Interviewer: The target is an SCP2 sterol-binding domain-containing protein from a Candidatus Jordarchaeia archaeon.

Target sequence: MVKFFTLDFFKGLANELNKNPAFQSSMADFKGSMILRAVDKNLSVYFEINNGKLENLKTAEAGDKADYILEGSYDTWVRIGKAELMAREAIMSGAIKLEGSFMTLVSYADGFGVLLGTMAQAPKEF

Starting minibinder: SFEEADELYERFMELDPELADRFLDQYLEYRKRVKGKNSPRGKEEEFEEFMREAEELLREAEQ

Modelled complex:
């Protein structure tokens, strides 16, 4: 069983998303790099979404840049990963700190919804 | 543009997070309506309606 929020977890997530026609179609014209950080556990991932596929996944280093950087506590990410907390609400409340264009992410809510839903269904342990 | 939309979002957040939430709902509805349009004129009309709604919301917040 893969640990949540590890590189192995995100690689498994990418494998599922890269086979998902709904993700591919909703994200077909999205191009961007992302960093997600669970700041209290020093867990991070960098990846790119290009033409409906997740690519170039790696652990992000301190000071690494991306088009969108989302940071929060591990517990906040757990709640999002279980679909117990809406990502939009987390960002608006400040539970997740976003660097990058929020309205661009909102414009692709269907695609990010598929991503988060796939994350919720993925086998993992906390 | 996304830059303009981001500026409106930030302005609403400074005034009232609840209004920012309504703005986001209006934006998402606008995106659905645009997606169903086949012509540049139809898409432009949806954008104009969205901007009118956003401007009205902003006037309410600033009174």
């Amino acid at each position: 069983m893969v640990k949540f929020f590890t590189l192995d977890f995100f690689k498994g997530l990418a494998n599922e998303l890269n086979k998902n026609p709904a993700f591919q179609s909703s994200m077909a014209d999205f191009k961007g790099s992302m960093i997600l950080r669970a700041v209290d556990k020093n867990l991070s991932v960098y990846f790119e979404i290009n033409n409906g596929k997740l690519e170039n996944l790696k652990t992000a280093e301190a000071g690494d840049k991306a088009d969108y950087i989302l940071e929060g506590s591990y517990d906040t990410w757990v709640r999002i990963g279980k679909a117990e907390l809406m990502a939009r609400e987390a960002i608006m409340s400040g539970a997740i700190k976003l660097e990058g264009s929020f309205m661009t992410l909102v414009s692709y809510a269907d695609g990010f919804g598929v991503l988060l839903g796939t994350m919720a269904q993925a086998p993992k342990e906390f | 543009s996304f830059e303009e939309a981001d500026e409106l979002y930030e302005r609403f957040m400074e005034l009232d997070p609840e209004l920012a939430d309504r703005f986001l709902d209006q934006y998402l509805e606008y995106r659905k309506r645009v997606k169903g349009k086949n012509s540049p004129r139809g898409k432009e009309e949806e954008f104009e309606e969205f901007m009118r709604e956003a401007e009205e919301l902003l006037r309410e917040a600033e009174q």

Designer: The structures and all effects on binding are computed, not measured, and reflect how a structure prediction model judges the interface.

Interviewer: What does Asp6→Glu/Tyr27→Ile/Arg31→Tyr do to the starting binder?

Designer: It is predicted to impair binding severely. In the binder's first helix, Asp6 hydrogen-bonds to the target's Ser101 and the backbone of Phe102 and Met103; the longer glutamate loses those backbone bonds. In the second helix, Ile27 touches target Val106 but gives up the tyrosine's contacts with Met103 and Ser107. Either loss could matter. The starting design remains our reference.

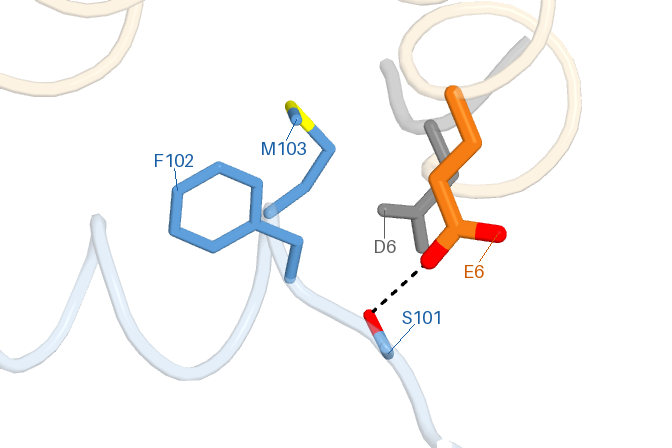
Asp6→Glu beside target Ser101, Phe102 and Met103, with the old side chain gray, the new one orange and target residues blue. The close-ups each come from a single predicted structure, whose polar contacts are dashed; the text follows the consensus of the predictions, so the two can differ.

Interviewer: How about Phe2→Leu/Phe23→Val/Leu24→Tyr?

Designer: That variant is far inferior by the score. In the reference, Phe2 rests against target Thr104 and Ser107, Phe23 against Met103, and Leu24 among Arg88, Met92, Phe102, Met103 and Val106. The variant cannot be placed reliably on the target, so there are no new contacts to interpret.

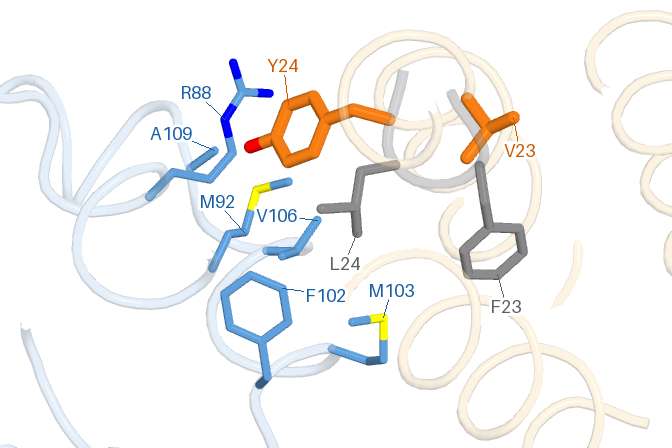
Leu24→Tyr/Phe23→Val near target Arg88, Met92, Phe102, Met103 and Val106.

Interviewer: And Ala5→Leu alone?

Designer: It is predicted to improve binding. Both side chains touch the target's Met103 from the first helix, and the binder's Phe2 now reaches that methionine too. The larger leucine probably covers its nonpolar side chain more fully. This variant becomes the reference.

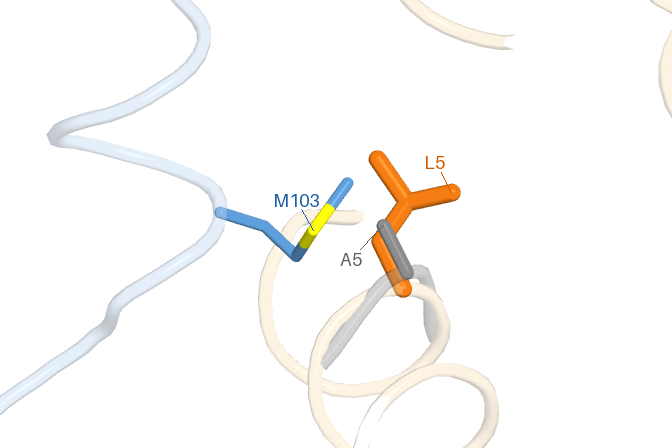
Ala5→Leu next to target Met103.

Interviewer: What follows from Leu5→Lys/Asp6→Pro/Arg31→Gln?

Designer: The modelled interface deteriorates sharply. Lys5 and Pro6 only graze target Met103, and the aspartate's hydrogen bonds disappear, while Gln31 still touches target Ser107. Lysine brings charge to a nonpolar contact and proline can distort a helix, so both are plausible causes.

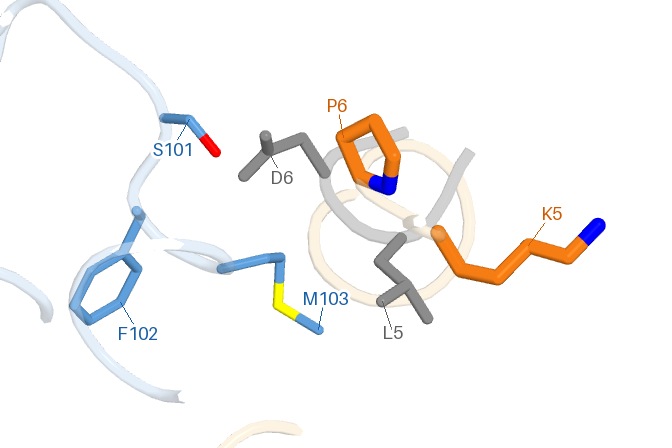
Asp6→Pro/Leu5→Lys with target Ser101, Phe102 and Met103.

Interviewer: How does Tyr9→Leu/Phe23→Val/Leu28→Met fare?

Designer: The predicted effect is strongly negative. Leu9 keeps the tyrosine's contacts with target Phe102 and Met103 but misses Met92, and Val23 falls short of Met103. Met28 meets target Val106 as leucine does. Removing the aromatic rings may leave the target's methionines poorly covered.

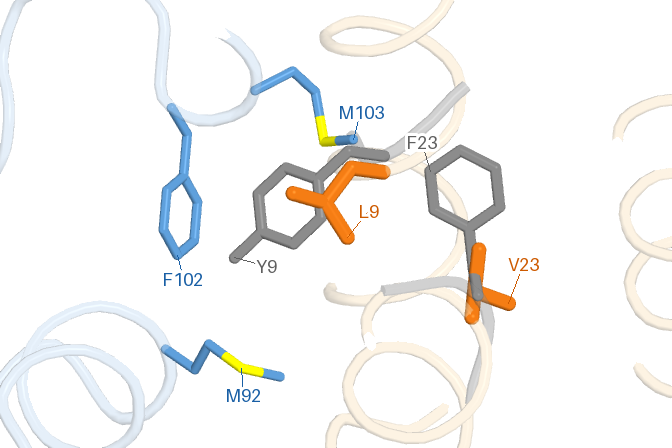
Tyr9→Leu/Phe23→Val beside target Met92, Phe102 and Met103.

Interviewer: What about Ser1→Glu/Phe2→Ile/Leu24→Val?

Designer: The modelled interface improves, and all three substitutions join Leu5 in the reference. Position 1 has no lasting target contact either way. Ile2 keeps target Met103 and Thr104 but leaves Ser107, while Val24 retains only Arg88 and Val106 from the leucine's partners. These reduced contacts do not explain the gain, and no single substitution can take the credit.

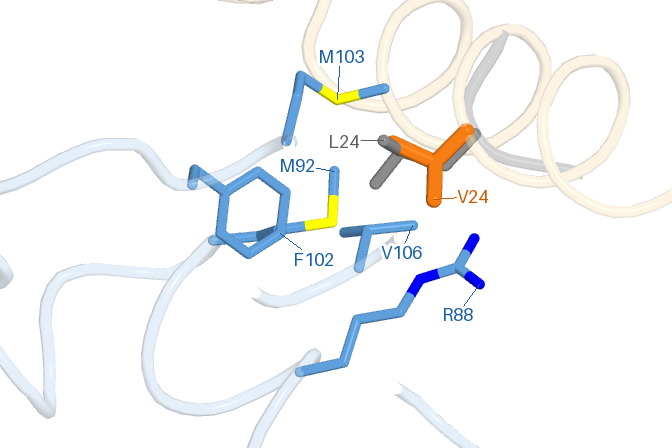
Leu24→Val with target Arg88, Met92, Phe102, Met103 and Val106.

Interviewer: What happens with Ile2→Gln/Asp6→Leu/Met13→Val?

Designer: It is predicted to impair binding greatly. The substitutions replace the first-helix residues touching target Thr104 and Met92, and leucine cannot supply the side-chain hydrogen bonds of Asp6. That suggests a weakened hold by this helix, but the variant's placement is too uncertain to confirm it.

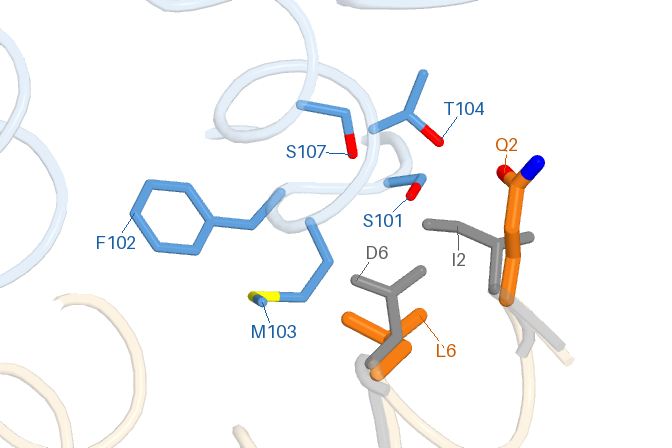
Ile2→Gln/Asp6→Leu laid onto the earlier design's pose, near target Ser101, Phe102, Met103 and Thr104.

Interviewer: And Ile2→Thr/Val24→Glu/Arg31→Leu?

Designer: It is far inferior by the score. Glu24 gains a salt bridge to target Arg88, but the binder's Asp21 loses its backbone hydrogen bond to that arginine, and Tyr9 and Met13 lose target Met92. Thr2 and Leu31 merely brush the target. The new charge pair apparently cannot offset the accompanying losses.

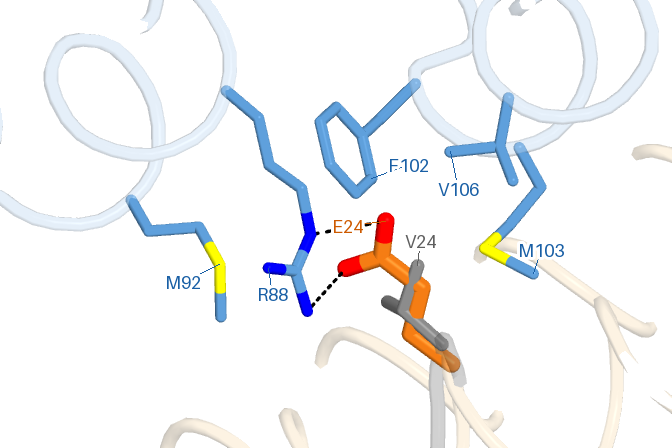
Val24→Glu near target Arg88, Met92, Phe102, Met103 and Val106.

Interviewer: Where does Asp6→Asn/Pro17→Ile/Arg31→Leu land?

Designer: About level with the reference by the score, so it is not kept. Asn6 reproduces the aspartate's hydrogen bonds, suggesting that length and geometry matter more here than charge. Ile17 makes fuller contact with target Met92, while Leu31 touches target Ser107 without the arginine's bond to its backbone. Gains and losses could be cancelling.

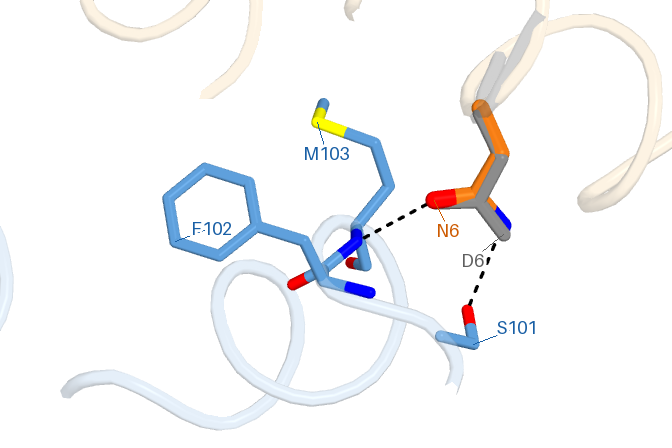
Asp6→Asn beside target Ser101, Phe102 and Met103.

Interviewer: What does Leu28→Gln do?

Designer: The predicted effect is neutral. From the second helix, glutamine preserves the contact with target Val106 and adds a hydrogen bond to Arg88. That bond may only repay the cost of taking polar groups away from water. Leu28 stays.

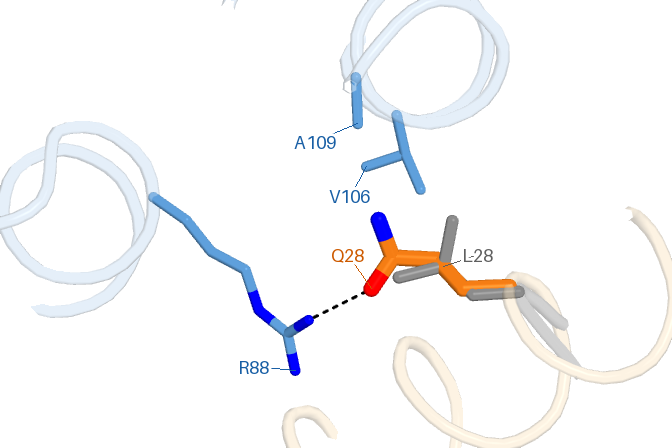
Leu28→Gln with target Arg88, Val106 and Ala109.

Interviewer: And Pro17→Ile by itself?

Designer: Predicted binding is essentially unchanged. Proline, early in the second helix, hardly reaches target Met92, whereas isoleucine settles against it. Extra cover seems to add little, perhaps because the binder's Tyr9, Met13 and Asp21 already touch that methionine. Pro17 stays.

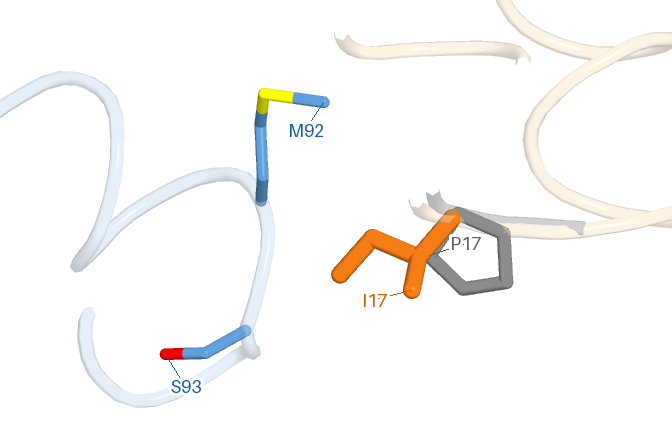
Pro17→Ile near target Met92 and Ser93.

Interviewer: How about Leu5→Phe/Leu28→Asn/Arg31→Lys?

Designer: The modelled interface deteriorates badly. Phe5 still meets target Met103, but Asn28 only skims Val106 and Lys31 only skims Ser107, where their predecessors sit closely. A looser second helix or excess bulk at position 5 could be responsible.

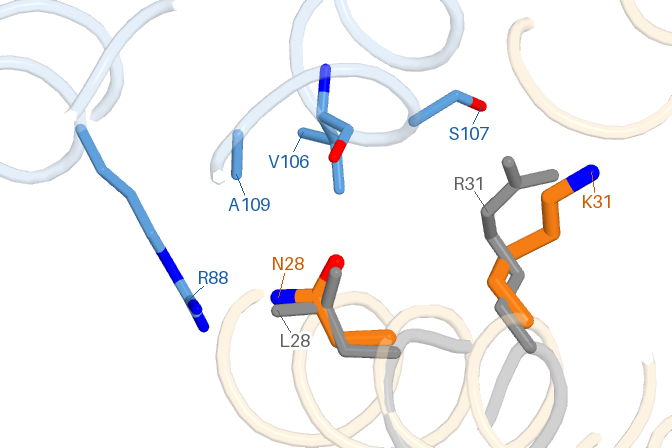
Leu28→Asn/Arg31→Lys beside target Arg88, Val106 and Ser107.

Interviewer: What comes of Leu5→Val/Asp6→Asn/Arg31→Asn?

Designer: It is comparable by the score, and the reference stands. Val5 keeps target Met103, and Asn6 bonds to the backbone of Phe102 and Met103, though not to Ser101. Asn31 retains the bond to the backbone of target Ser107, while the binder's Tyr27 loses its own bond to that serine. The bonds to the target's backbone thus survive, and the lost ones seem dispensable in this combination.

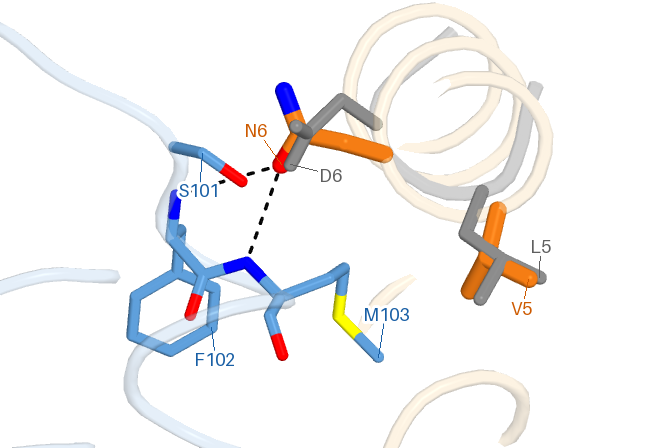
Asp6→Asn/Leu5→Val with target Ser101, Phe102 and Met103.

Interviewer: And Ile2→Gln/Asp6→Glu/Val24→Leu?

Designer: The predicted effect is heavily negative. Gln2 trades nonpolar contact for hydrogen bonds to target Ser101 and Thr104, and Glu6 misses the backbone of Phe102. Leu24 recovers its broad set of contacts without rescuing the variant. Glutamate again looks too long for position 6, although it never appears alone.

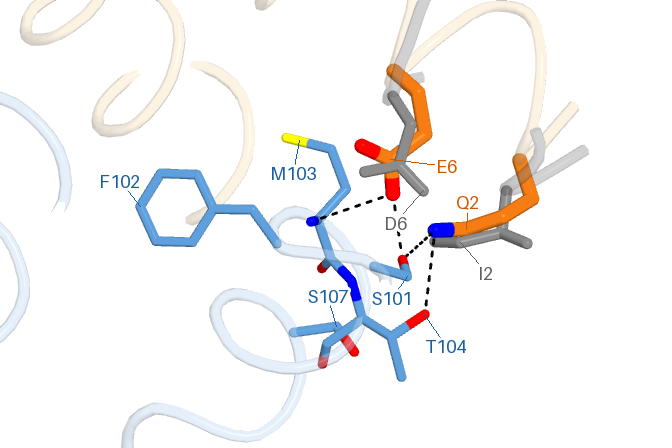
Asp6→Glu/Ile2→Gln near target Ser101, Phe102, Met103 and Thr104.

Interviewer: What is the effect of Phe23→Leu?

Designer: It is predicted to impair binding. The phenylalanine reaches from the second helix to target Met103, while leucine makes no sustained contact with the target. Valine also loses that contact, so hydrophobicity alone seems insufficient. The ring probably supplies both reach and a broad face for the methionine's sulfur.

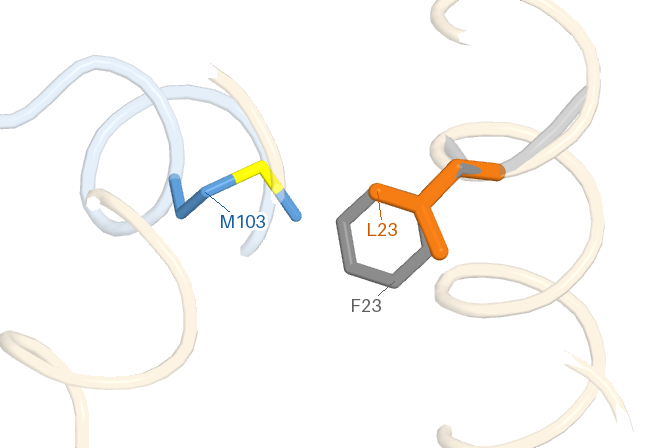
Phe23→Leu beside target Met103.

Interviewer: And of Tyr9→Ser?

Designer: The variant is inferior by the score. Serine still touches target Phe102 and Met103 but, like leucine here, loses Met92. The binder's Met13 and Val24 pick up contacts with Phe102, while Ile2 loses target Thor104. A large ring spanning both target methionines appears hard to replace.

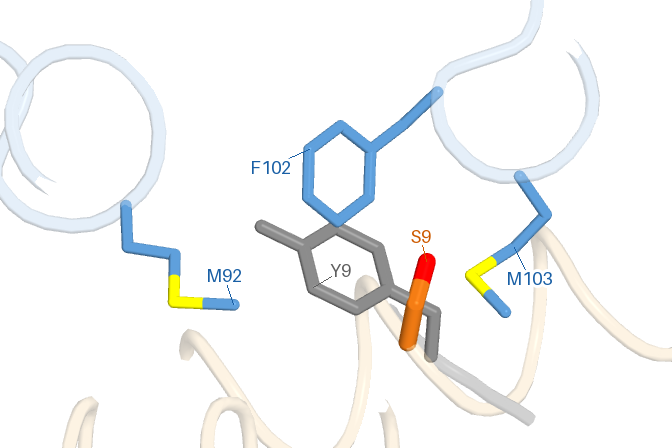
Tyr9→Ser with target Met92, Phe102 and Met103.

Interviewer: How does Leu5→Tyr/Val24→Leu/Asp25→Gly compare?

Designer: The modelled interface deteriorates. Tyr5 keeps target Met103 and Leu24 broadens its contacts, but target Arg88 loses both its salt bridge with the binder's Asp25 and its backbone hydrogen bond with Asp21. Glycine may also destabilize the helix, though the individual effects cannot be separated.

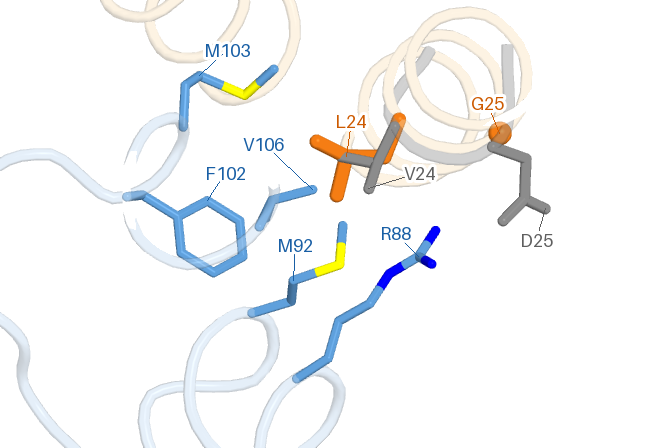
Val24→Leu/Asp25→Gly near target Arg88, Met92, Phe102, Met103 and Val106.

Interviewer: What about Gly36→Lys?

Designer: The predicted effect is negligible. Neither residue engages the target from this far end of the second helix, so the added charge presumably finds no partner there. Gly36 stays.

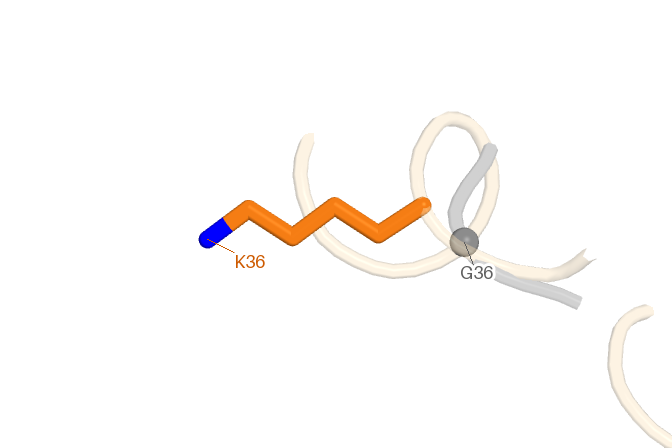
Gly36→Lys, with no target residue close enough to be drawn.

Interviewer: And Tyr9→Phe/Tyr27→Phe/Arg31→Tyr?

Designer: It is predicted to impair binding. The side chains keep their target neighbours, and Tyr31 still bonds to the backbone of target Ser107, but Phe27 lacks the hydroxyl that bonds to that serine. Since an earlier variant loses the same bond at no net cost, the contacts do not fully explain this result.

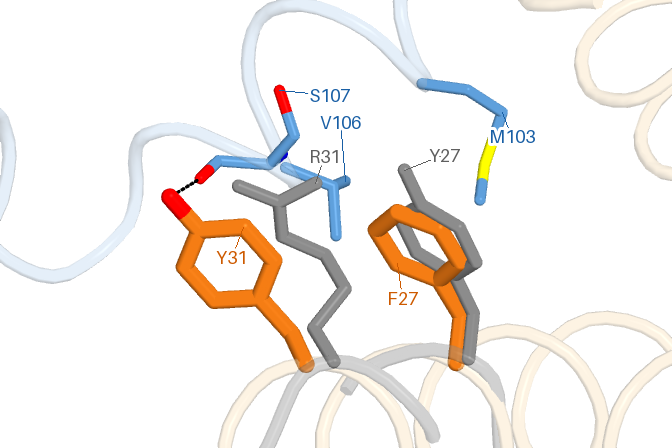
Tyr27→Phe/Arg31→Tyr beside target Met103, Val106 and Ser107.

Interviewer: Which design is best overall?

Designer: The one carrying Ser1→Glu/Phe2→Ile/Ala5→Leu/Leu24→Val. It is far superior to the start by the score, and its interface is predicted with confidence.

Its sequence is: EIEELDELYERFMELDPELADRFVDQYLEYRKRVKGKNSPRGKEEEFEEFMREAEELLREAEQ

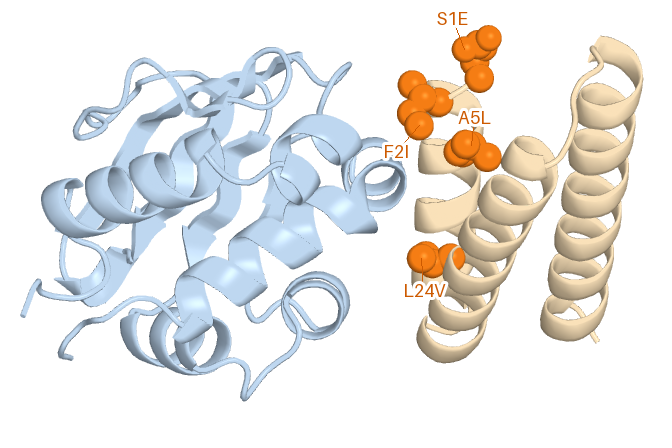
The final complex, with the target pale blue, the binder pale orange and side chains that differ from the start as orange spheres.

Interviewer: What does this target want from a binder?

Designer: The predictions favor two helices that surround the target's Met103 with nonpolar side chains. Single substitutions give the clearest evidence: leucine over alanine at binder position 5, phenylalanine over leucine at 23, and tyrosine over serine at 9, where the ring also reaches target Met92. Ile2 and Val24 are supported only together with Glu1.

At binder position 6, they favor a short polar side chain, aspartate or asparagine, that bonds to the backbone of target Phe102 and Met103. The best model also pairs the binder's Asp21 and Asp25 with target Arg88 and sets Tyr27 against Met103, Val106 and Ser107. Positions 17, 28, 31 and 36 tolerate some change.

The predictions argue against shrinking the rings at 9 and 23. More tentatively, because the evidence comes from combined substitutions, they disfavor polar residues at 2, lysine or aromatics at 5, glutamate, proline or leucine at 6, and glycine at 25. They favor preserving the packing and backbone bonds around target Met103 over simply adding contacts elsewhere.